A phenylalanine on a helix of ribosome-binding factor A, our target from the Terrabacteria group, sits amid a site rimmed with charged side chains. Let's see how a nanobody fits around it.

Here is the target: MPKYKIKRIASDIERYLCDIIINEANDEILKSITITGCDLTNDLSYCKVYFTSLLEMDKKSLEKELNEAAPFLRGKLSKMIEIRHTPELKFIYDESISYGEKIENIIENLNREG

And our starting nanobody: QVQLQESGGGLVQAGGSLRLSCAASGRTSIIKVMGWFRQAPGKEREFVAAVEWSDGSTYNADSVKGRFTISRDNAKNTVSLQMNSLKPEDTAVYYCAADDTGILTSRSANYWGQGTQVTVSS

In silico complex, binder last:
Amino acid sequence: MPKYKIKRIASDIERYLCDIIINEANDEILKSITITGCDLTNDLSYCKVYFTSLLEMDKKSLEKELNEAAPFLRGKLSKMIEIRHTPELKFIYDESISYGEKIENIIENLNREG
Amino acid sequence: QVQLQESGGGLVQAGGSLRLSCAASGRTSIIKVMGWFRQAPGKEREFVAAVEWSDGSTYNADSVKGRFTISRDNAKNTVSLQMNSLKPEDTAVYYCAADDTGILTSRSANYWGQGTQVTVSS
């Protein structure tokens, strides 16, 4: 599989997952996440989905909630994606971004209340 | 607004079969997805299977694929879980759950039954 085709499919997965969550999730945790990237294997069988969240919540709990939803998200994705085999999904918290974003949001909230 | 009642739990030998049922009552028109979770002693609640109310699409946890089949009866507002080839590790309290959106998780489900015990003897 050419690298640009894998990157295009990964970008589509990212967009479709965001749409699915926005339109169909009732859980505020699921609605709070930002997908920061997808690592799709060359054979299209597996996709690591990296995310951040602005919620002040345990990272293991966030991963648990998202990975519990993975069969649903994969099922919904399979109806939108044009490849024959929909990859298995694994949600992984993106630690490098969430620390900085969390601090910036706290500072902004203090300025608004000040 | 929605009440869920499980039935069909019990004791069964390994390799055996059991059929669980969940009846929904009350304001059932808001249900978009129904399904099953289970919780074994000392373990966290885990997703088992679910069905979309509109088009009948089903979703199964990997641990039960090929052994459990979820089905719906829209006329009776029920879902059933046919459990075949049961193993001792399937022993758990099984909970029916429902939600008014399209994704069912243990945290997001709006409506829960009281649970029914399934025990698989070795």
């Amino acid at each position: 599989m050419p690298k640009y085709k894998i990157k295009r499919i990964a970008s589509d997965i990212e967009r479709y997952l965001c749409d699915i969550i926005i339109n169909e999730a009732n859980d505020e945790i699921l609605k709070s996440i930002t997908i920061t990237g997808c690592d799709l294997t060359n054979d299209l069988s597996y996709c690591k989905v990296y995310f951040t969240s602005l919620l002040e919540m345990d990272k293991k709990s966030l991963e648990k909630e998202l990975n519990e939803a993975a069969p649903f998200l994969r099922g919904k994705l399979s109806k939108m994606i044009e490849i024959r085999h929909t990859p298995e999904l694994k949600f992984i918290y993106d630690e490098s971004i969430s620390y900085g974003e969390k601090i910036e949001n706290i500072i902004e909230n203090l300025n608004r209340e000040g | 607004q929605v009440q869920l009642q499980e039935s069909g739990g019990g004791l069964v030998q390994a390799g055996g079969s059991l059929r669980l049922s969940c009846a929904a009552s009350g304001r059932t028109s808001i249900i978009k997805v129904m399904g099953w979770f289970r919780q074994a002693p000392g373990k966290e609640r885990e997703f088992v299977a679910a069905v979309e109310w509109s088009d009948g699409s089903t979703y199964n946890a990997d641990s039960v694929k090929g052994r459990f089949t979820i089905s719906r009866d829209n006329a009776k507002n029920t879902v059933s879980l046919q459990m075949n080839s049961l193993k001792p590790e399937d022993t758990a309290v099984y909970y029916c759950a429902a939600d008014d959106t399209g994704i069912l998780t243990s945290r997001s489900a709006n409506y829960w039954g009281q649970g029914t015990q399934v025990t698989v003897s070795s």

All structures and binding effects here are computed, and none is an experimental result. Residues are numbered sequentially along each chain, not by an antibody scheme. Our phenylalanine is Phe72, and all three of the nanobody's binding loops, the CDRs, reach it.

We begin with Y59D, in CDR2, which is predicted to be very harmful. The tyrosine lies against target Phe72 and Gly75; with aspartate, no reliable pose emerges. A short, charged side chain is probably poor cover for this nonpolar patch. We keep the starting design.

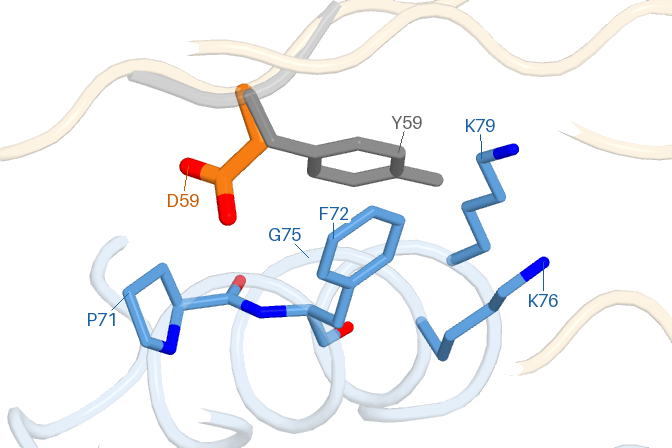
Y59D overlaid on the earlier pose near target Phe72 and Gly75, with the old side chain gray, the new orange and target residues blue. Each close-up shows one of several predicted models, with close polar atoms joined by dashes; the text follows the consensus of the predictions, so the two can differ.

T101K, in CDR3, is predicted to boost binding greatly. Threonine touches only target Asn26, while lysine also reaches Glu24 and Ala25. The binder's Asp99 and Asp100 gain hydrogen bonds to Asn26, and its Ile103 gains a backbone hydrogen bond with Glu24, so the longer side chain may help seat the whole loop. This becomes the running best, on which we build.

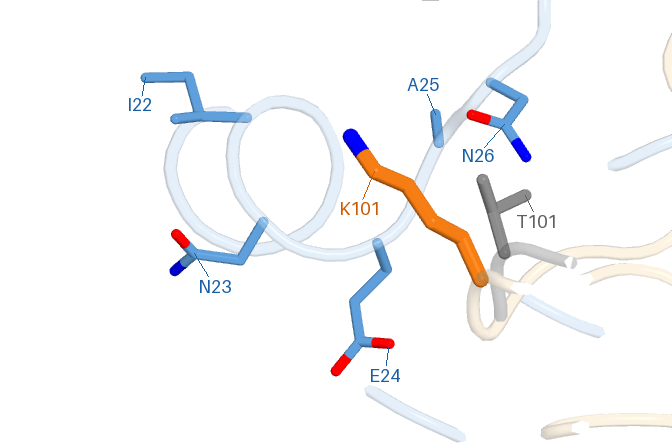
T101K beside target Glu24, Ala25 and Asn26.

Now take K101L with G102W: the predicted effect is strongly negative. Leucine retains only target Asn26. Tryptophan spreads over target Ile20, Glu24, Phe72 and Lys76, but glycine's backbone hydrogen bonds go, as do two CDR2 links to target Lys79. Added bulk may unsettle the fit, though either substitution could be responsible. We keep neither.

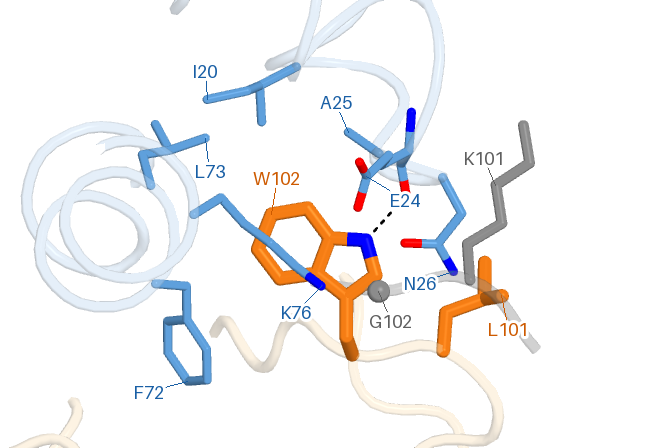
K101L and G102W with target Glu24, Asn26, Phe72 and Lys76.

A design combining E52Y, Y59H and L104G is predicted to bind far more weakly, and cannot be placed with confidence. It removes a glutamate paired with target Lys76 and Lys79 and changes two side chains touching Phe72, plausibly costing both charge pairing and nonpolar cover. The running best stands.

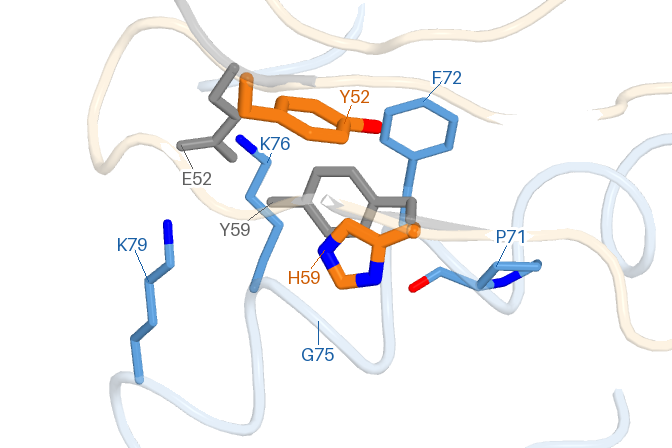
E52Y and Y59H overlaid on the earlier pose near target Phe72, Lys76 and Lys79.

Pair V33R, in CDR1, with R107A, in CDR3, and binding is predicted to diminish. Arg33 keeps valine's contact with target Phe72 and adds a salt bridge to Glu24. Position 107 trades target Ile29 for Glu65. Meanwhile, the binder's Phe47 and Ala50 leave Phe72, and its Glu44 loses a salt bridge to target Lys64. We set this pair aside.

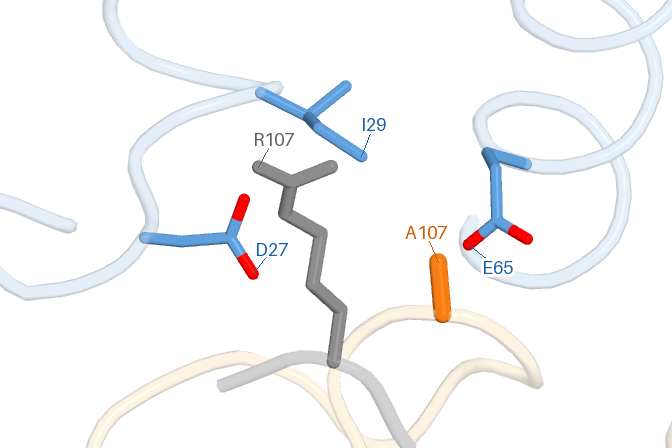
R107A near target Asp27, Ile29 and Glu65.

V33R with S57D and D99V is predicted to be helpful. Arg33 again pairs with target Glu24, and Asp57, in CDR2, turns a hydrogen bond to target Lys79 into a salt bridge. Val99 gives up a hydrogen bond to target Asn26. Matching the rim's charges may explain the gain, but we cannot credit one substitution. Notice that the binder's Glu44, Phe47 and Ala50 suffer the same losses as before, so those alone cannot explain the previous result. All three substitutions go forward.

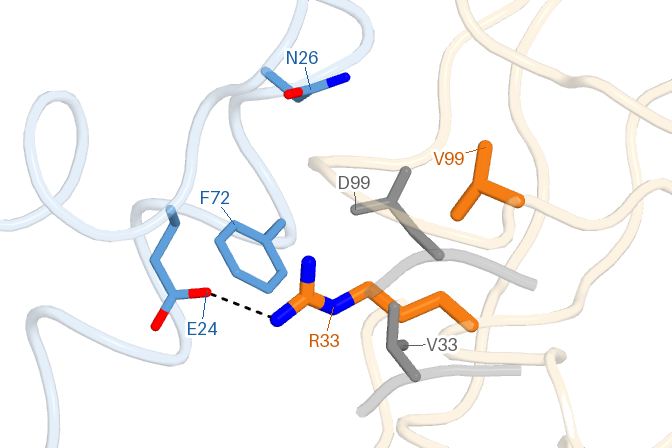
V33R and D99V with target Glu24, Asn26 and Phe72.

With W53L and R107A, the nanobody is predicted to bind more tightly. Position 53, in CDR2, has no lasting target contact before or after. Ala107 lets go of target Ile29, stays against Glu65 and adds a backbone hydrogen bond to it, while binder Ser108 meets target Asp27. Perhaps a small residue lets the backbone approach, though W53L may contribute too. Both join the running best.

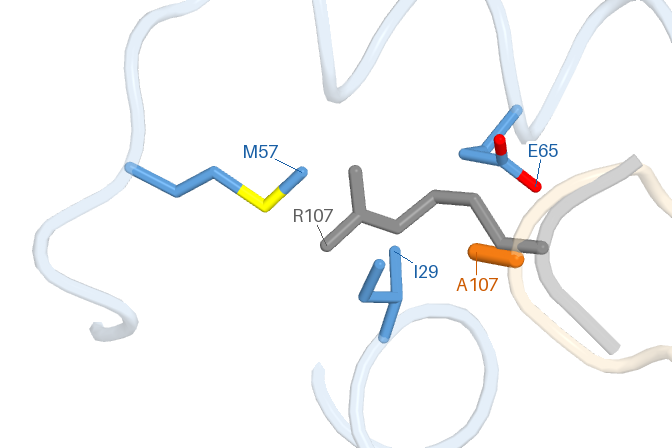
R107A beside target Ile29, Met57 and Glu65.

For Y59I, T105R and S106A together, the predicted effect is strongly negative. Ile59 loses tyrosine's contact with target Pro71. Arg105 replaces a hydrogen bond to target Glu65 with salt bridges to Glu65 and Asp27, but Ala106 loses serine's hydrogen bonds to target Glu68, and the pose shifts. The new charge pairs apparently cannot compensate, so we move on without them.

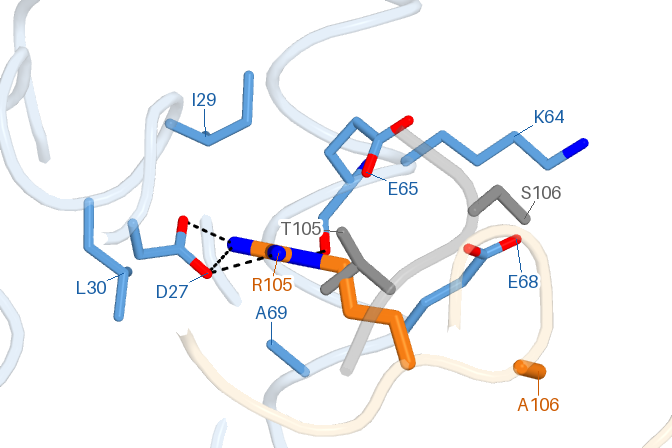
T105R and S106A among target Asp27, Glu65, Glu68 and Ala69.

Y59R, on its own, is predicted to be harmful. Arginine still covers target Pro71, Phe72 and Gly75, and even hydrogen-bonds to the proline's backbone. But it gives up the aromatic ring and brings positive charge near target Lys79, either of which could explain the cost. Tyrosine stays.

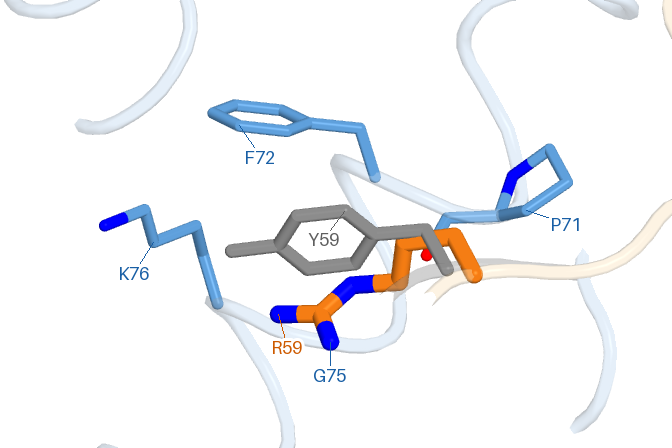
Y59R against target Pro71, Phe72 and Gly75.

Back in CDR3, I103V with S108E is predicted to diminish binding sharply. Isoleucine spans target Glu24, Ala25, Leu30, Ala69 and Phe72; the shorter valine misses the first two. Glu108 gains hydrogen bonds to the target backbone, yet puts negative charge beside target Asp27. Lost packing and repulsion may both matter, and we drop the pair.

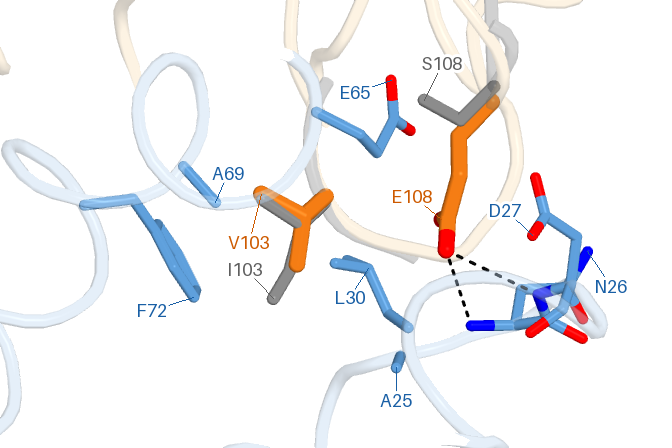
I103V and S108E with target Asp27, Leu30, Ala69 and Phe72.

What about Y59F? It is predicted to be harmless, with no clear gain. Phenylalanine covers the same target residues, Pro71, Phe72 and Gly75, suggesting that the ring matters here and the hydroxyl is dispensable. The running best retains tyrosine.

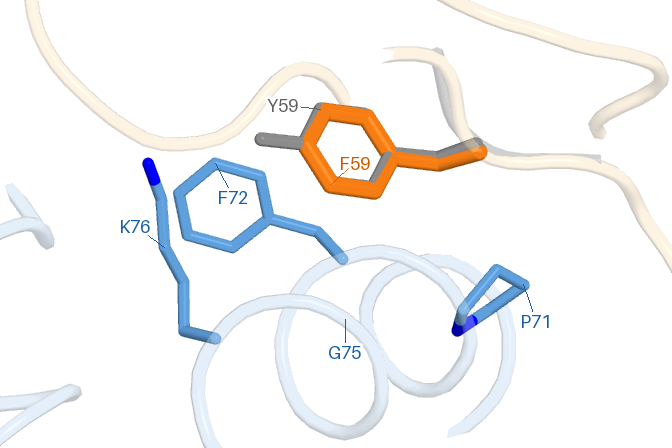
Y59F against target Pro71, Phe72 and Gly75.

The design carrying S106R and S108T is predicted to bind much more weakly. Arg106 keeps the backbone hydrogen bond to target Glu68, but loses serine's side-chain bond and approaches the target's positive Lys64. Thr108 touches target Asn26 as well as Asp27, while binder Arg45 and Ala107 lose backbone hydrogen bonds. Position 106 is the likelier cause, though not tested alone. Neither substitution stays.

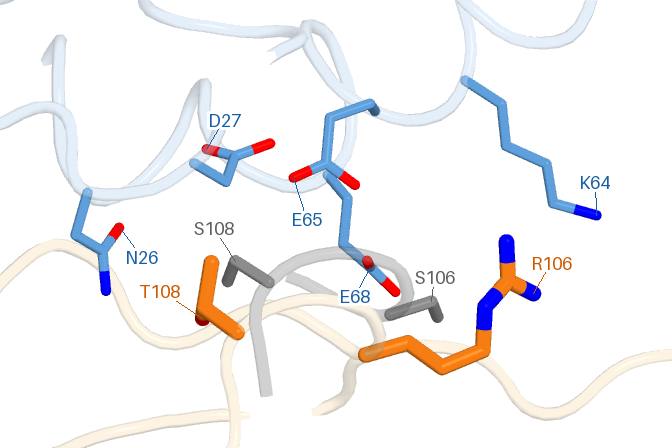
S106R and S108T near target Asp27, Lys64 and Glu68.

R33W is predicted to be very harmful. Tryptophan still touches target Phe72, but the salt bridge to Glu24 disappears, and binder Ile103 loses target Ala25. A big ring seems no replacement for that charge pair, so we keep arginine.

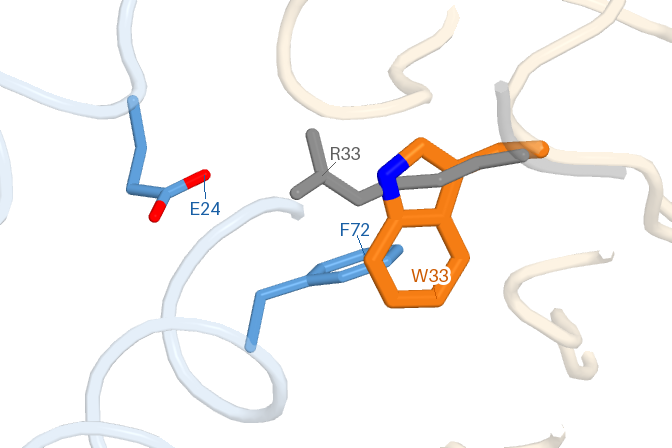
R33W with target Glu24 and Phe72.

For I103M, the predicted effect is large and negative. Methionine holds target Glu24, Leu30 and Phe72 and reaches Leu73, but loses Ala25 and Ala69. Both side chains are nonpolar, so isoleucine's branched shape is probably what suits this pocket. Isoleucine remains.

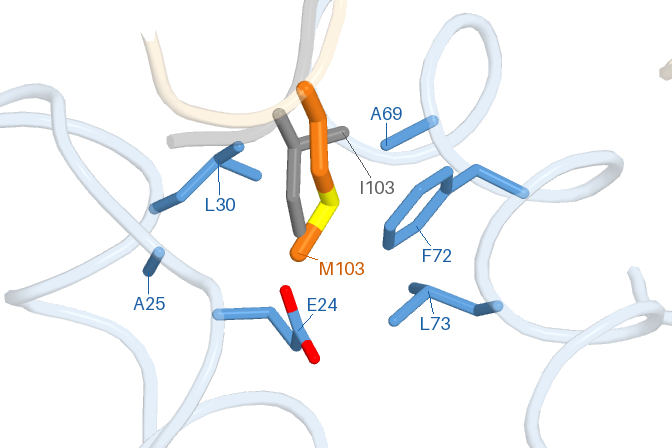
I103M among target Ala25, Leu30, Ala69, Phe72 and Leu73.

S108A leaves predicted binding about the same. Alanine rests against target Asp27 just as serine does, so the hydroxyl appears to add little. The running best is unchanged.

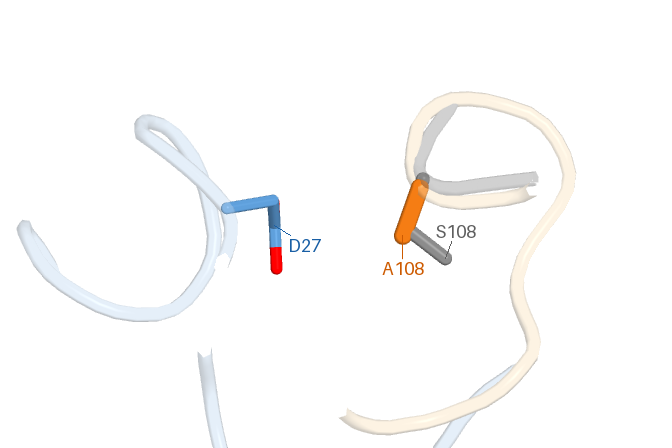
S108A beside target Asp27.

Together, I103R, T105L and A107F are predicted to diminish binding greatly, and no dependable pose is found. We can only reason from the old contacts: charge enters a largely nonpolar pocket, threonine's hydrogen bond to target Glu65 becomes impossible, and a bulky ring arrives where the backbone approaches that glutamate. None is kept.

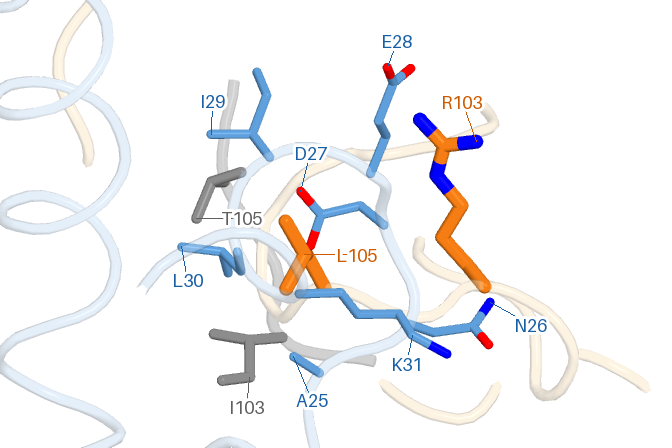
I103R and T105L overlaid on the earlier pose near target Ala25, Asp27, Ile29 and Leu30.

So our best design overall carries V33R, W53L, S57D, D99V, T101K and R107A. Its interface is modelled with confidence, and it is predicted to bind far more tightly than the start.

Here is its sequence: QVQLQESGGGLVQAGGSLRLSCAASGRTSIIKRMGWFRQAPGKEREFVAAVELSDGDTYNADSVKGRFTISRDNAKNTVSLQMNSLKPEDTAVYYCAAVDKGILTSASANYWGQGTQVTVSS

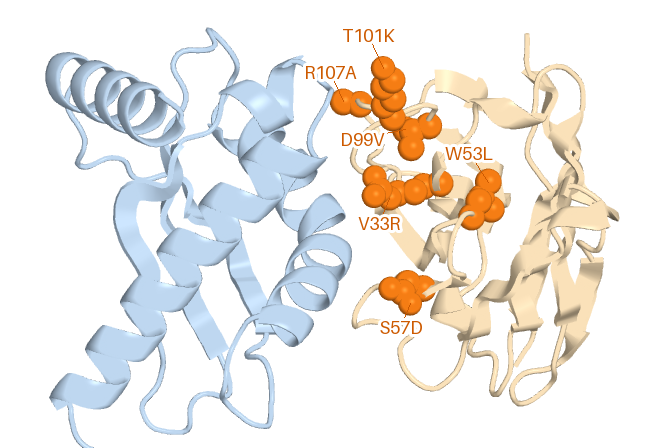
The final complex, with the target pale blue, the binder pale orange and side chains that differ from the start as orange spheres.

What does this target want from a binder? Around its Phe72, the predictions favor well-fitted nonpolar cover: isoleucine at binder position 103, and an aromatic ring, tyrosine or phenylalanine, at 59. At the rim they favor lysine at 101 beside target Asn26, and arginine at 33 paired with target Glu24. Aspartate at 57, facing target Lys79, and alanine at 107 also belong to favored designs, though neither is tested alone.

Along target Glu65 and Glu68, the predictions lean toward small hydrogen-bonding residues, threonine at binder position 105 and serine at 106, while 108 accepts serine or alanine. They argue against charge at 59, reshaping 103 and tryptophan at 33. More tentatively, because those substitutions come in groups, they warn against crowding CDR3 with bulk or placing like charges beside the target's Asp27 and Lys64.